The target is the ParB/Sulfiredoxin domain-containing protein from Enterobacteriaceae.

Target sequence: MGDTMQQRLTQDLTQFLASLPEDDRINAINEIRMAIHQVSPFREEPVDCVLWVKNSQLMPNDYNPNNVAPPEKKLLKKSIEIDGFTQPIVVTHTDKNALEIVDGFHRHEIGKGSSSLKLRLKGYLPVTCLEGTRNQRIAATIRHNRAA

Starting minibinder sequence: SKKERKERLLQEVEDIGDTATLVLDILKVVEKIAKLDPKYVADYGKKALGYLKEALEMAKKIKSPDVRKEVEKLEKWLKREIKKLERIIKKLEQ

Folding the sequences together gives this model.
């Protein structure tokens, strides 16, 4: 494709997004990221498509990881408050309106519990979604917790 | 090599199709999210039409018989989507 087409499409997209009220803009960004993901050569990688979801959409799964040492959690909180989220919370679908956490339980807890982050992020948290059945999701939770 | 050239041509055909798909998927988002002021759909729809026509012209420039079937499939699909979008734009301008 020509450079001119890519530039025009980018400009059209940013103008459309800028015209939307904030919540509609966040939803539109998510939808557009999913559309880009479908044509991406990296569409098999969950990190290729990071979405911003409301905290109310996130649920712990049946397999809950251990709470690890408070000093490491404190350092992570400070890092997120200063630098922002550099890694998404990893989730999977259990039904149409709910996302179960597979990895990043501390990042979820910090984002949910920090009043400064809640205000800054407008109640949204960054996620990436794993696909699979419930058995595949349970296995992924175990694998991700063991690698941590 | 001849195999490497064919693979590059197939990638070019796929890239054109993927760009057109993205243009159309963005149109669906425009239709869905804007709660729809018809102006947003009409404005982006006209731009999308231009992008699809450019994609069709790019596909027509691929002359190699090695990818003729793939190019013909892409052209047929683009022509169909162009006609659909022209109809939508015409209705919105009434």
């Amino acid at each position: 494709m020509g450079d001119t087409m890519q530039q025009r499409l980018t400009q059209d997209l940013t103008q459309f997004l800028a015209s939307l009220p904030e919540d509609d803009r966040i939803n539109a960004i998510n939808e557009i990221r999913m559309a880009i993901h479908q044509v991406s050569p990296f569409r098999e990688e969950p990190v290729d498509c990071v979405l911003w979801v409301k905290n109310s959409q996130l649920m712990p799964n049946d397999y809950n990881p251990n709470n690890v040492a408070p000093p490491e959690k404190k350092l992570l909180k400070k890092s997120i408050e200063i630098d922002g989220f550099t890694q998404p919370i990893v989730v999977t679908h259990t039904d149409k309106n709910a996302l179960e956490i597979v990895d990043g339980f501390h990042r979820h807890e910090i984002g949910k519990g920090s009043s400064s982050l809640k205000l800054r992020l407008k109640g949204y948290l960054p996620v990436t979604c794993l696909e699979g059945t419930r058995n595949q999701r349970i296995a992924a939770t175990i694998r991700h917790n063991r690698a941590a | 090599s001849k195999k490497e050239r064919k693979e590059r041509l197939l990638q070019e055909v796929e890239d054109i199709g993927d760009t057109a798909t993205l243009v159309l998927d963005i149109l669906k988002v425009v239709e869905k999210i804007a709660k729809l002021d018809p102006k947003y759909v009409a404005d982006y729809g006209k731009k999308a039409l231009g992008y699809l026509k450019e994609a069709l012209e790019m596909a027509k420039k691929i002359k190699s018989p090695d990818v003729r079937k793939e190019v013909e499939k892409l052209e047929k699909w683009l022509k169909r989507e162009i006609k659909k979008l022209e109809r939508i734009i015409k209705k919105l301008e009434q």

Nothing here was measured experimentally: the structures and binding effects are all computational predictions.

## Variant 1: Y51E

Binder Y51, on helix 2, lay against target M5, R8 and L9, and hydrogen-bonded to D12 and the backbone of R8 and L9. It was replaced with glutamate, and the predicted outcome for binding was a decline.

The variant could not be placed reliably on the target. Glutamate probably gave up the ring's packing while bringing a negative charge near target D12. The starting design remained the parent sequence, the best so far and the base for the next replacement.

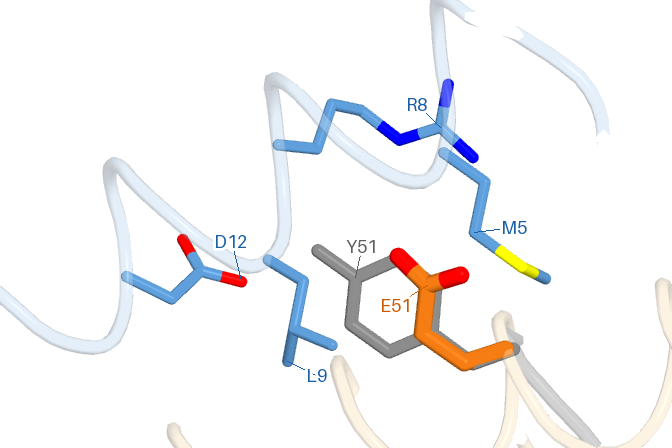
Y51E laid onto the parent's pose, with the old side chain gray, the new one orange, and target M5, R8, L9 and D12 blue. Dashes in these pictures mark polar contacts in a single prediction; a bond that most other predictions lack is treated as absent in the text.

## Variant 2: K47H

Binder K47, also on helix 2, rested against target D12 and formed a salt bridge with it. Modeling placed K47H about level with the parent sequence.

Histidine still touched D12 and hydrogen-bonded to it, while binder I26 lost contact with target L9. The salt bridge appeared dispensable, but the replacement was not kept.

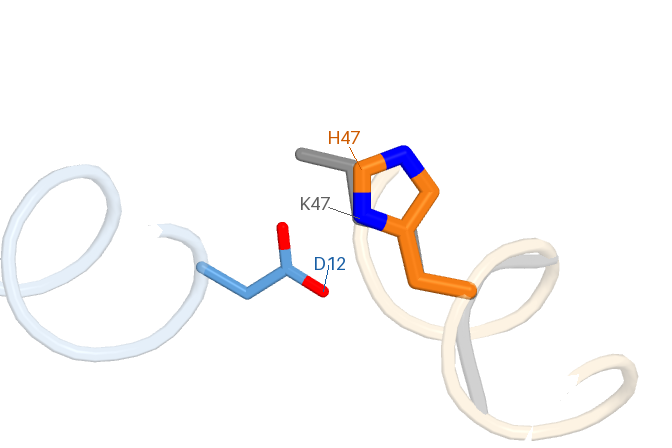
K47H beside target D12, with the parent laid onto the new pose.

## Variant 3: K47A

K47A cut the same lysine, the partner of target D12, back to a methyl group. Predicted binding afterward was about the same.

No dependable pose emerged. Since alanine's side chain can form neither a salt bridge nor a hydrogen bond, this position probably contributed little overall.

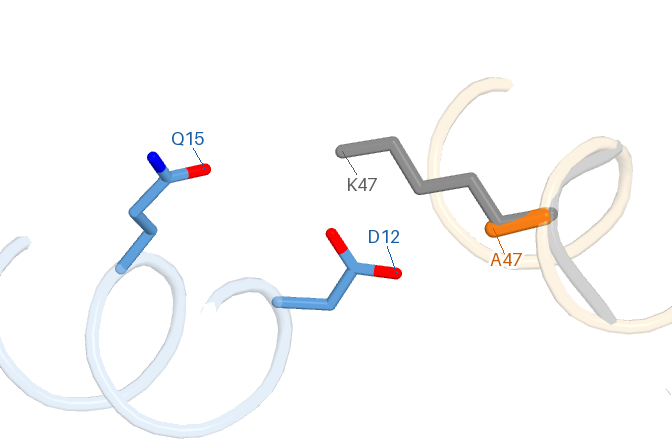
K47A laid onto the parent's pose, with target D12 and Q15.

## Variant 4: L22F

On helix 1, binder L22 sat against a hydrophobic patch formed by target L9, A35 and I36. Modeling suggested that, with L22F, the binder roughly retained its affinity.

Phenylalanine only grazed target L9 and L13, and binder I26 lost its contact with L9. These sparser contacts do not explain the unchanged result. Leucine stayed.

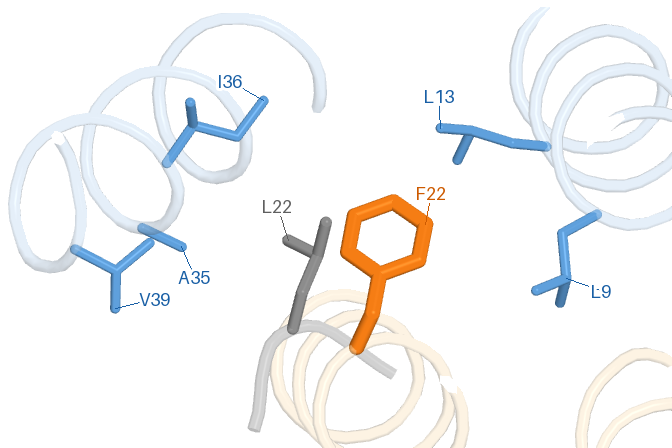
L22F with target L9, L13, A35, I36 and V39.

## Variant 5: Y51W

Y51W put a larger aromatic ring where tyrosine had contacted target M5, R8, L9 and D12. The computed result was a decline in binding.

The new contacts could not be established. Tryptophan has a different outline and places its hydrogen-bond donor elsewhere, so it may have been unable to reproduce tyrosine's fit against this target helix.

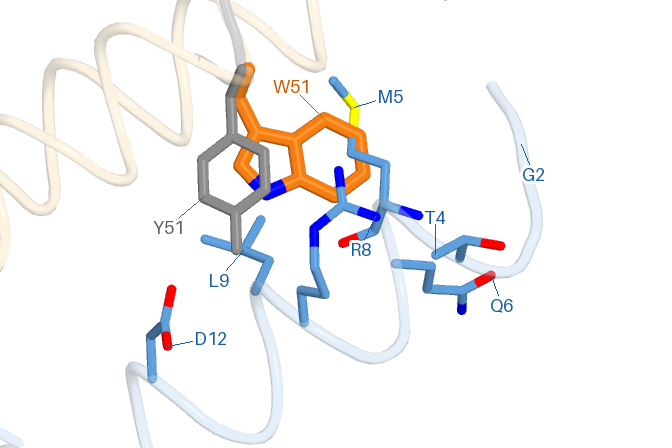
Y51W laid onto the parent's pose, with target G2, T4, M5, Q6, R8, L9 and D12.

## Variant 6: L22V

L22V shortened the side chain that met target L9, A35 and I36. The prediction put it roughly on a par with the parent sequence, which was retained.

Valine made only glancing contact with target L9 and V39. With both a larger and a smaller hydrophobic residue tolerated, this site seemed undemanding about size.

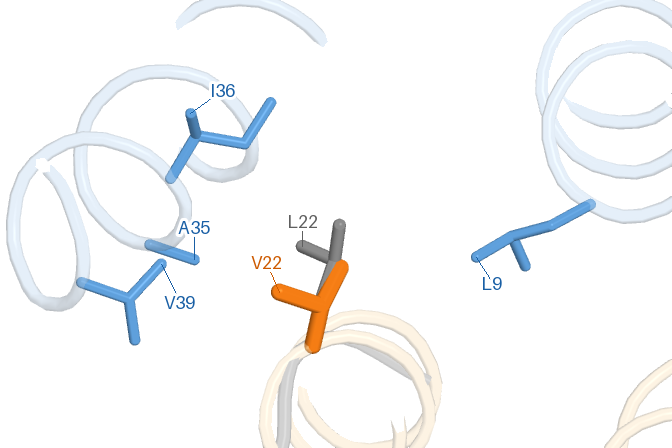
L22V with target L9, A35, I36 and V39.

## Variant 7: Y51F

Y51F removed only the hydroxyl from the tyrosine that lay on target M5, R8 and L9 and hydrogen-bonded to D12 and the nearby backbone. Binding was predicted to be weaker.

There was no trustworthy pose to inspect. Still, keeping the ring was not enough, which suggests that the hydroxyl's hydrogen bonds mattered. A need for a hydroxyl held in just that spot would also account for glutamate and tryptophan.

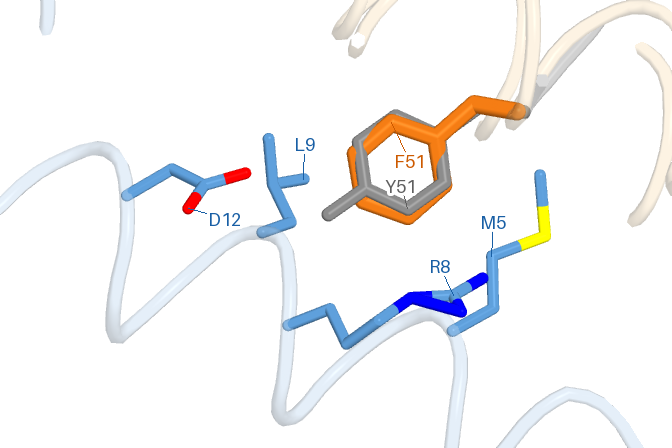
Y51F with target M5, R8, L9 and D12.

## Variant 8: E54V

Binder E54, one turn along helix 2 from Y51, touched target M5 and formed a salt bridge with target R8. In the model, E54V cost the binder affinity and was dropped.

The variant's placement was uncertain. A plausible cause is that short, uncharged valine could not pair with the arginine.

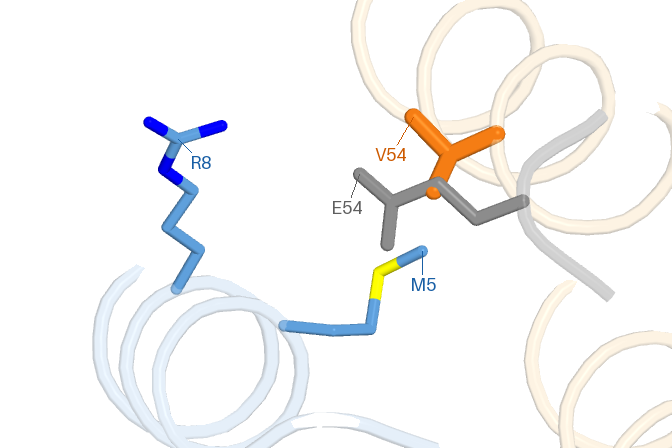
E54V with target M5 and R8.

## Variant 9: D15Y

Binder D15, on helix 1, only brushed target M1. It was replaced with tyrosine, with essentially no change in predicted binding.

The ring reached target Q6, but this apparently peripheral contact brought no clear benefit, and the aspartate stayed.

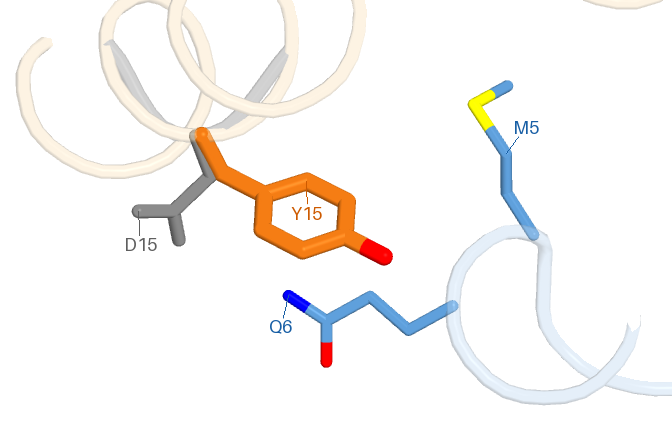
D15Y with target M5 and Q6, the parent laid onto the new pose.

## Variant 10: K47S

K47S exchanged the lysine paired with target D12 for a small polar residue. Its computed binding ranked alongside that of the parent sequence.

Serine hydrogen-bonded to D12, and binder I26 no longer touched target L9. As with histidine and alanine, losing the charge seemed to matter little. The parent kept its lysine.

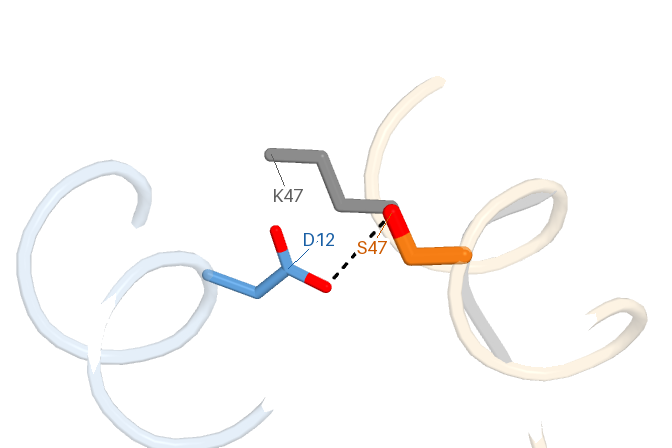
K47S beside target D12, with the parent laid onto the new pose.

## Variant 11: M58E

Binder M58, farther along helix 2, leaned on target M1. After M58E, binding was expected to be about the same, and the parent sequence stood.

The modeling did not settle on a pose. Packing against the very end of the target chain, which may be mobile, was probably worth little.

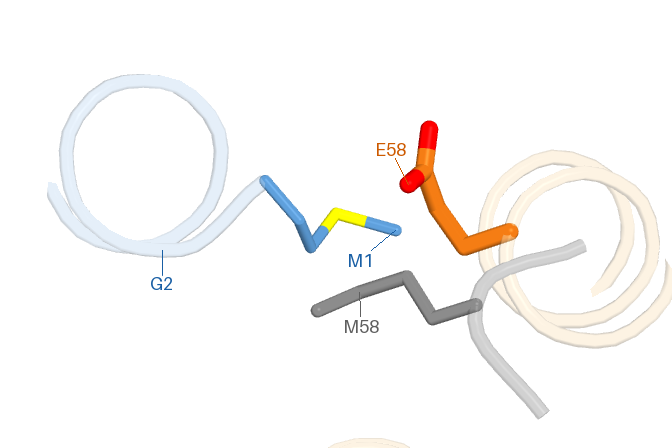
M58E with target M1 and G2.

## Variant 12: V30F

Binder V30, on helix 1, contacted target F16. Modeling indicated that the binder held about the same affinity with V30F.

Phenylalanine also met F16, while binder I26 lost its contact with target L9. The extra bulk found no additional partner, perhaps explaining the lack of gain. Valine was retained.

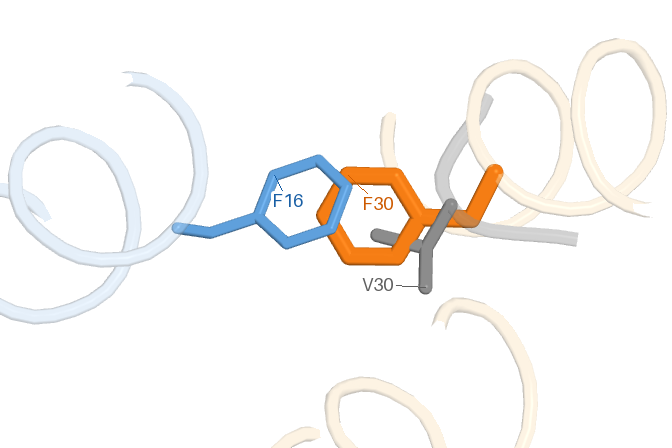
V30F beside target F16.

## Variant 13: A55L

Binder A55, on helix 2, scarcely reached target M5. It was changed to leucine, and the predicted outcome was an improvement in binding.

Leucine nestled against M5, and elsewhere binder I33 gained contact with target F16. The longer hydrophobic side chain likely filled spare room beside the methionine, which binder Y51 and E54 already touched. A55L became part of the parent sequence.

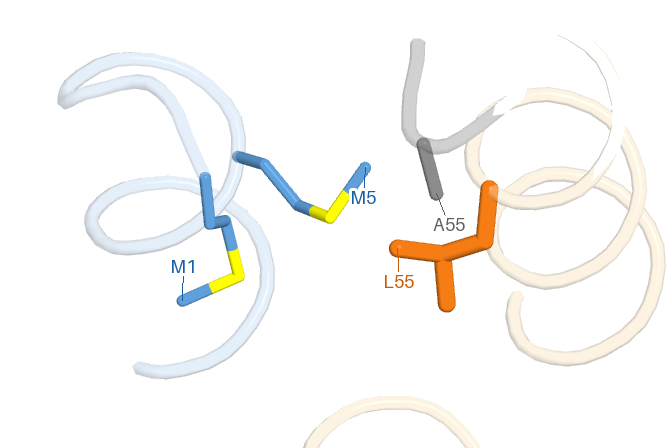
A55L with target M1 and M5.

## Variant 14: A34K

Binder A34, on helix 1, had no consistent contact with the target. The prediction placed A34K far above the parent sequence carrying A55L.

Lysine lay against target F16, plausibly using the hydrocarbon part of its side chain to cover the ring. Other contacts shifted too: binder I26 gained target L13 and binder Y44 gained target D12, while binder Y40 lost its contact with target L20 and its hydrogen bond to the backbone of target S19. The large gain may therefore reflect a resettling of the interface as well as the lysine's own contact. A34K was carried forward.

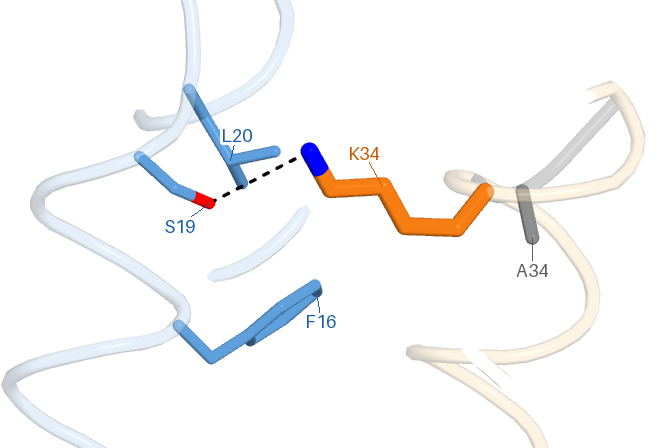
A34K with target F16, S19 and L20, the parent laid onto the new pose.

## Variant 15: I33Y

In the parent sequence, now A55L+A34K, binder I33 on helix 1 touched target F16, L20 and A28. Modeling suggested that the binder gained affinity with I33Y.

Tyrosine kept those partners, extended to target D24, N27 and E31, and hydrogen-bonded to E31. It probably suited a site where a hydrophobic patch gives way to polar residues, offering a ring to one and a hydroxyl to the other. The replacement was kept.

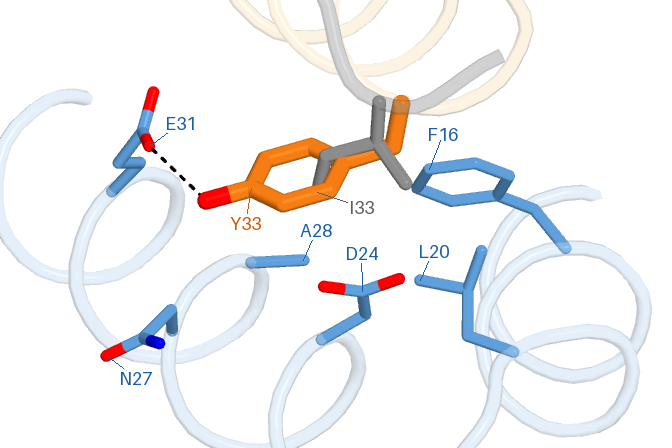
I33Y with target F16, L20, D24, N27, A28 and E31.

## The design and its interface

The best design overall was I33Y+A34K+A55L, predicted to bind far better than the start, with a confidently modeled interface.

Final sequence: SKKERKERLLQEVEDIGDTATLVLDILKVVEKYKKLDPKYVADYGKKALGYLKELLEMAKKIKSPDVRKEVEKLEKWLKREIKKLERIIKKLEQ

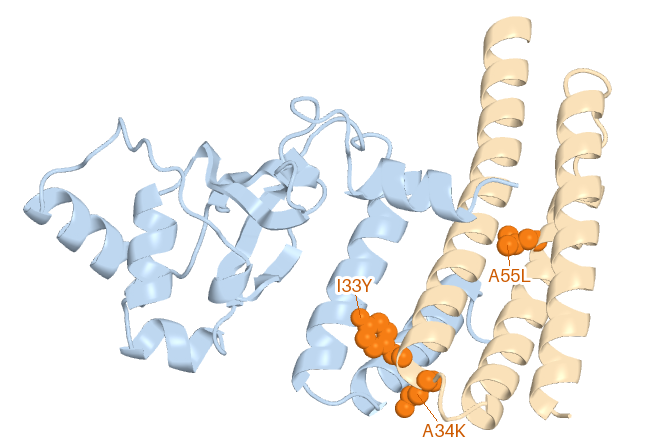
The whole final complex, with the target pale blue, the binder pale orange, and the I33Y, A34K and A55L side chains as orange spheres.

The predictions favor a binder that holds two patches of this target. Around target M5, R8, L9 and D12, helix 2 does best with tyrosine at 51 for packing and hydrogen bonds, glutamate at 54 to pair with R8, and leucine at 55 to cover M5. Around target F16, helix 1 benefits from tyrosine at 33, reaching to target E31, and a long side chain with a polar tip at 34, where the final design's lysine also hydrogen-bonded to target S19. Hydrophobic binder residues L22, V23, I26, V29 and V30 line the interface between these patches, and binder K32 pairs with target E31, though of these only 22 and 30 were varied.

The predictions argue against replacing binder Y51, even with another aromatic residue, and against trading E54 for valine. They show little preference among the residues tried at binder positions 15, 22, 30, 47 and 58, so neither an extra ring nor a salt bridge should be assumed to help.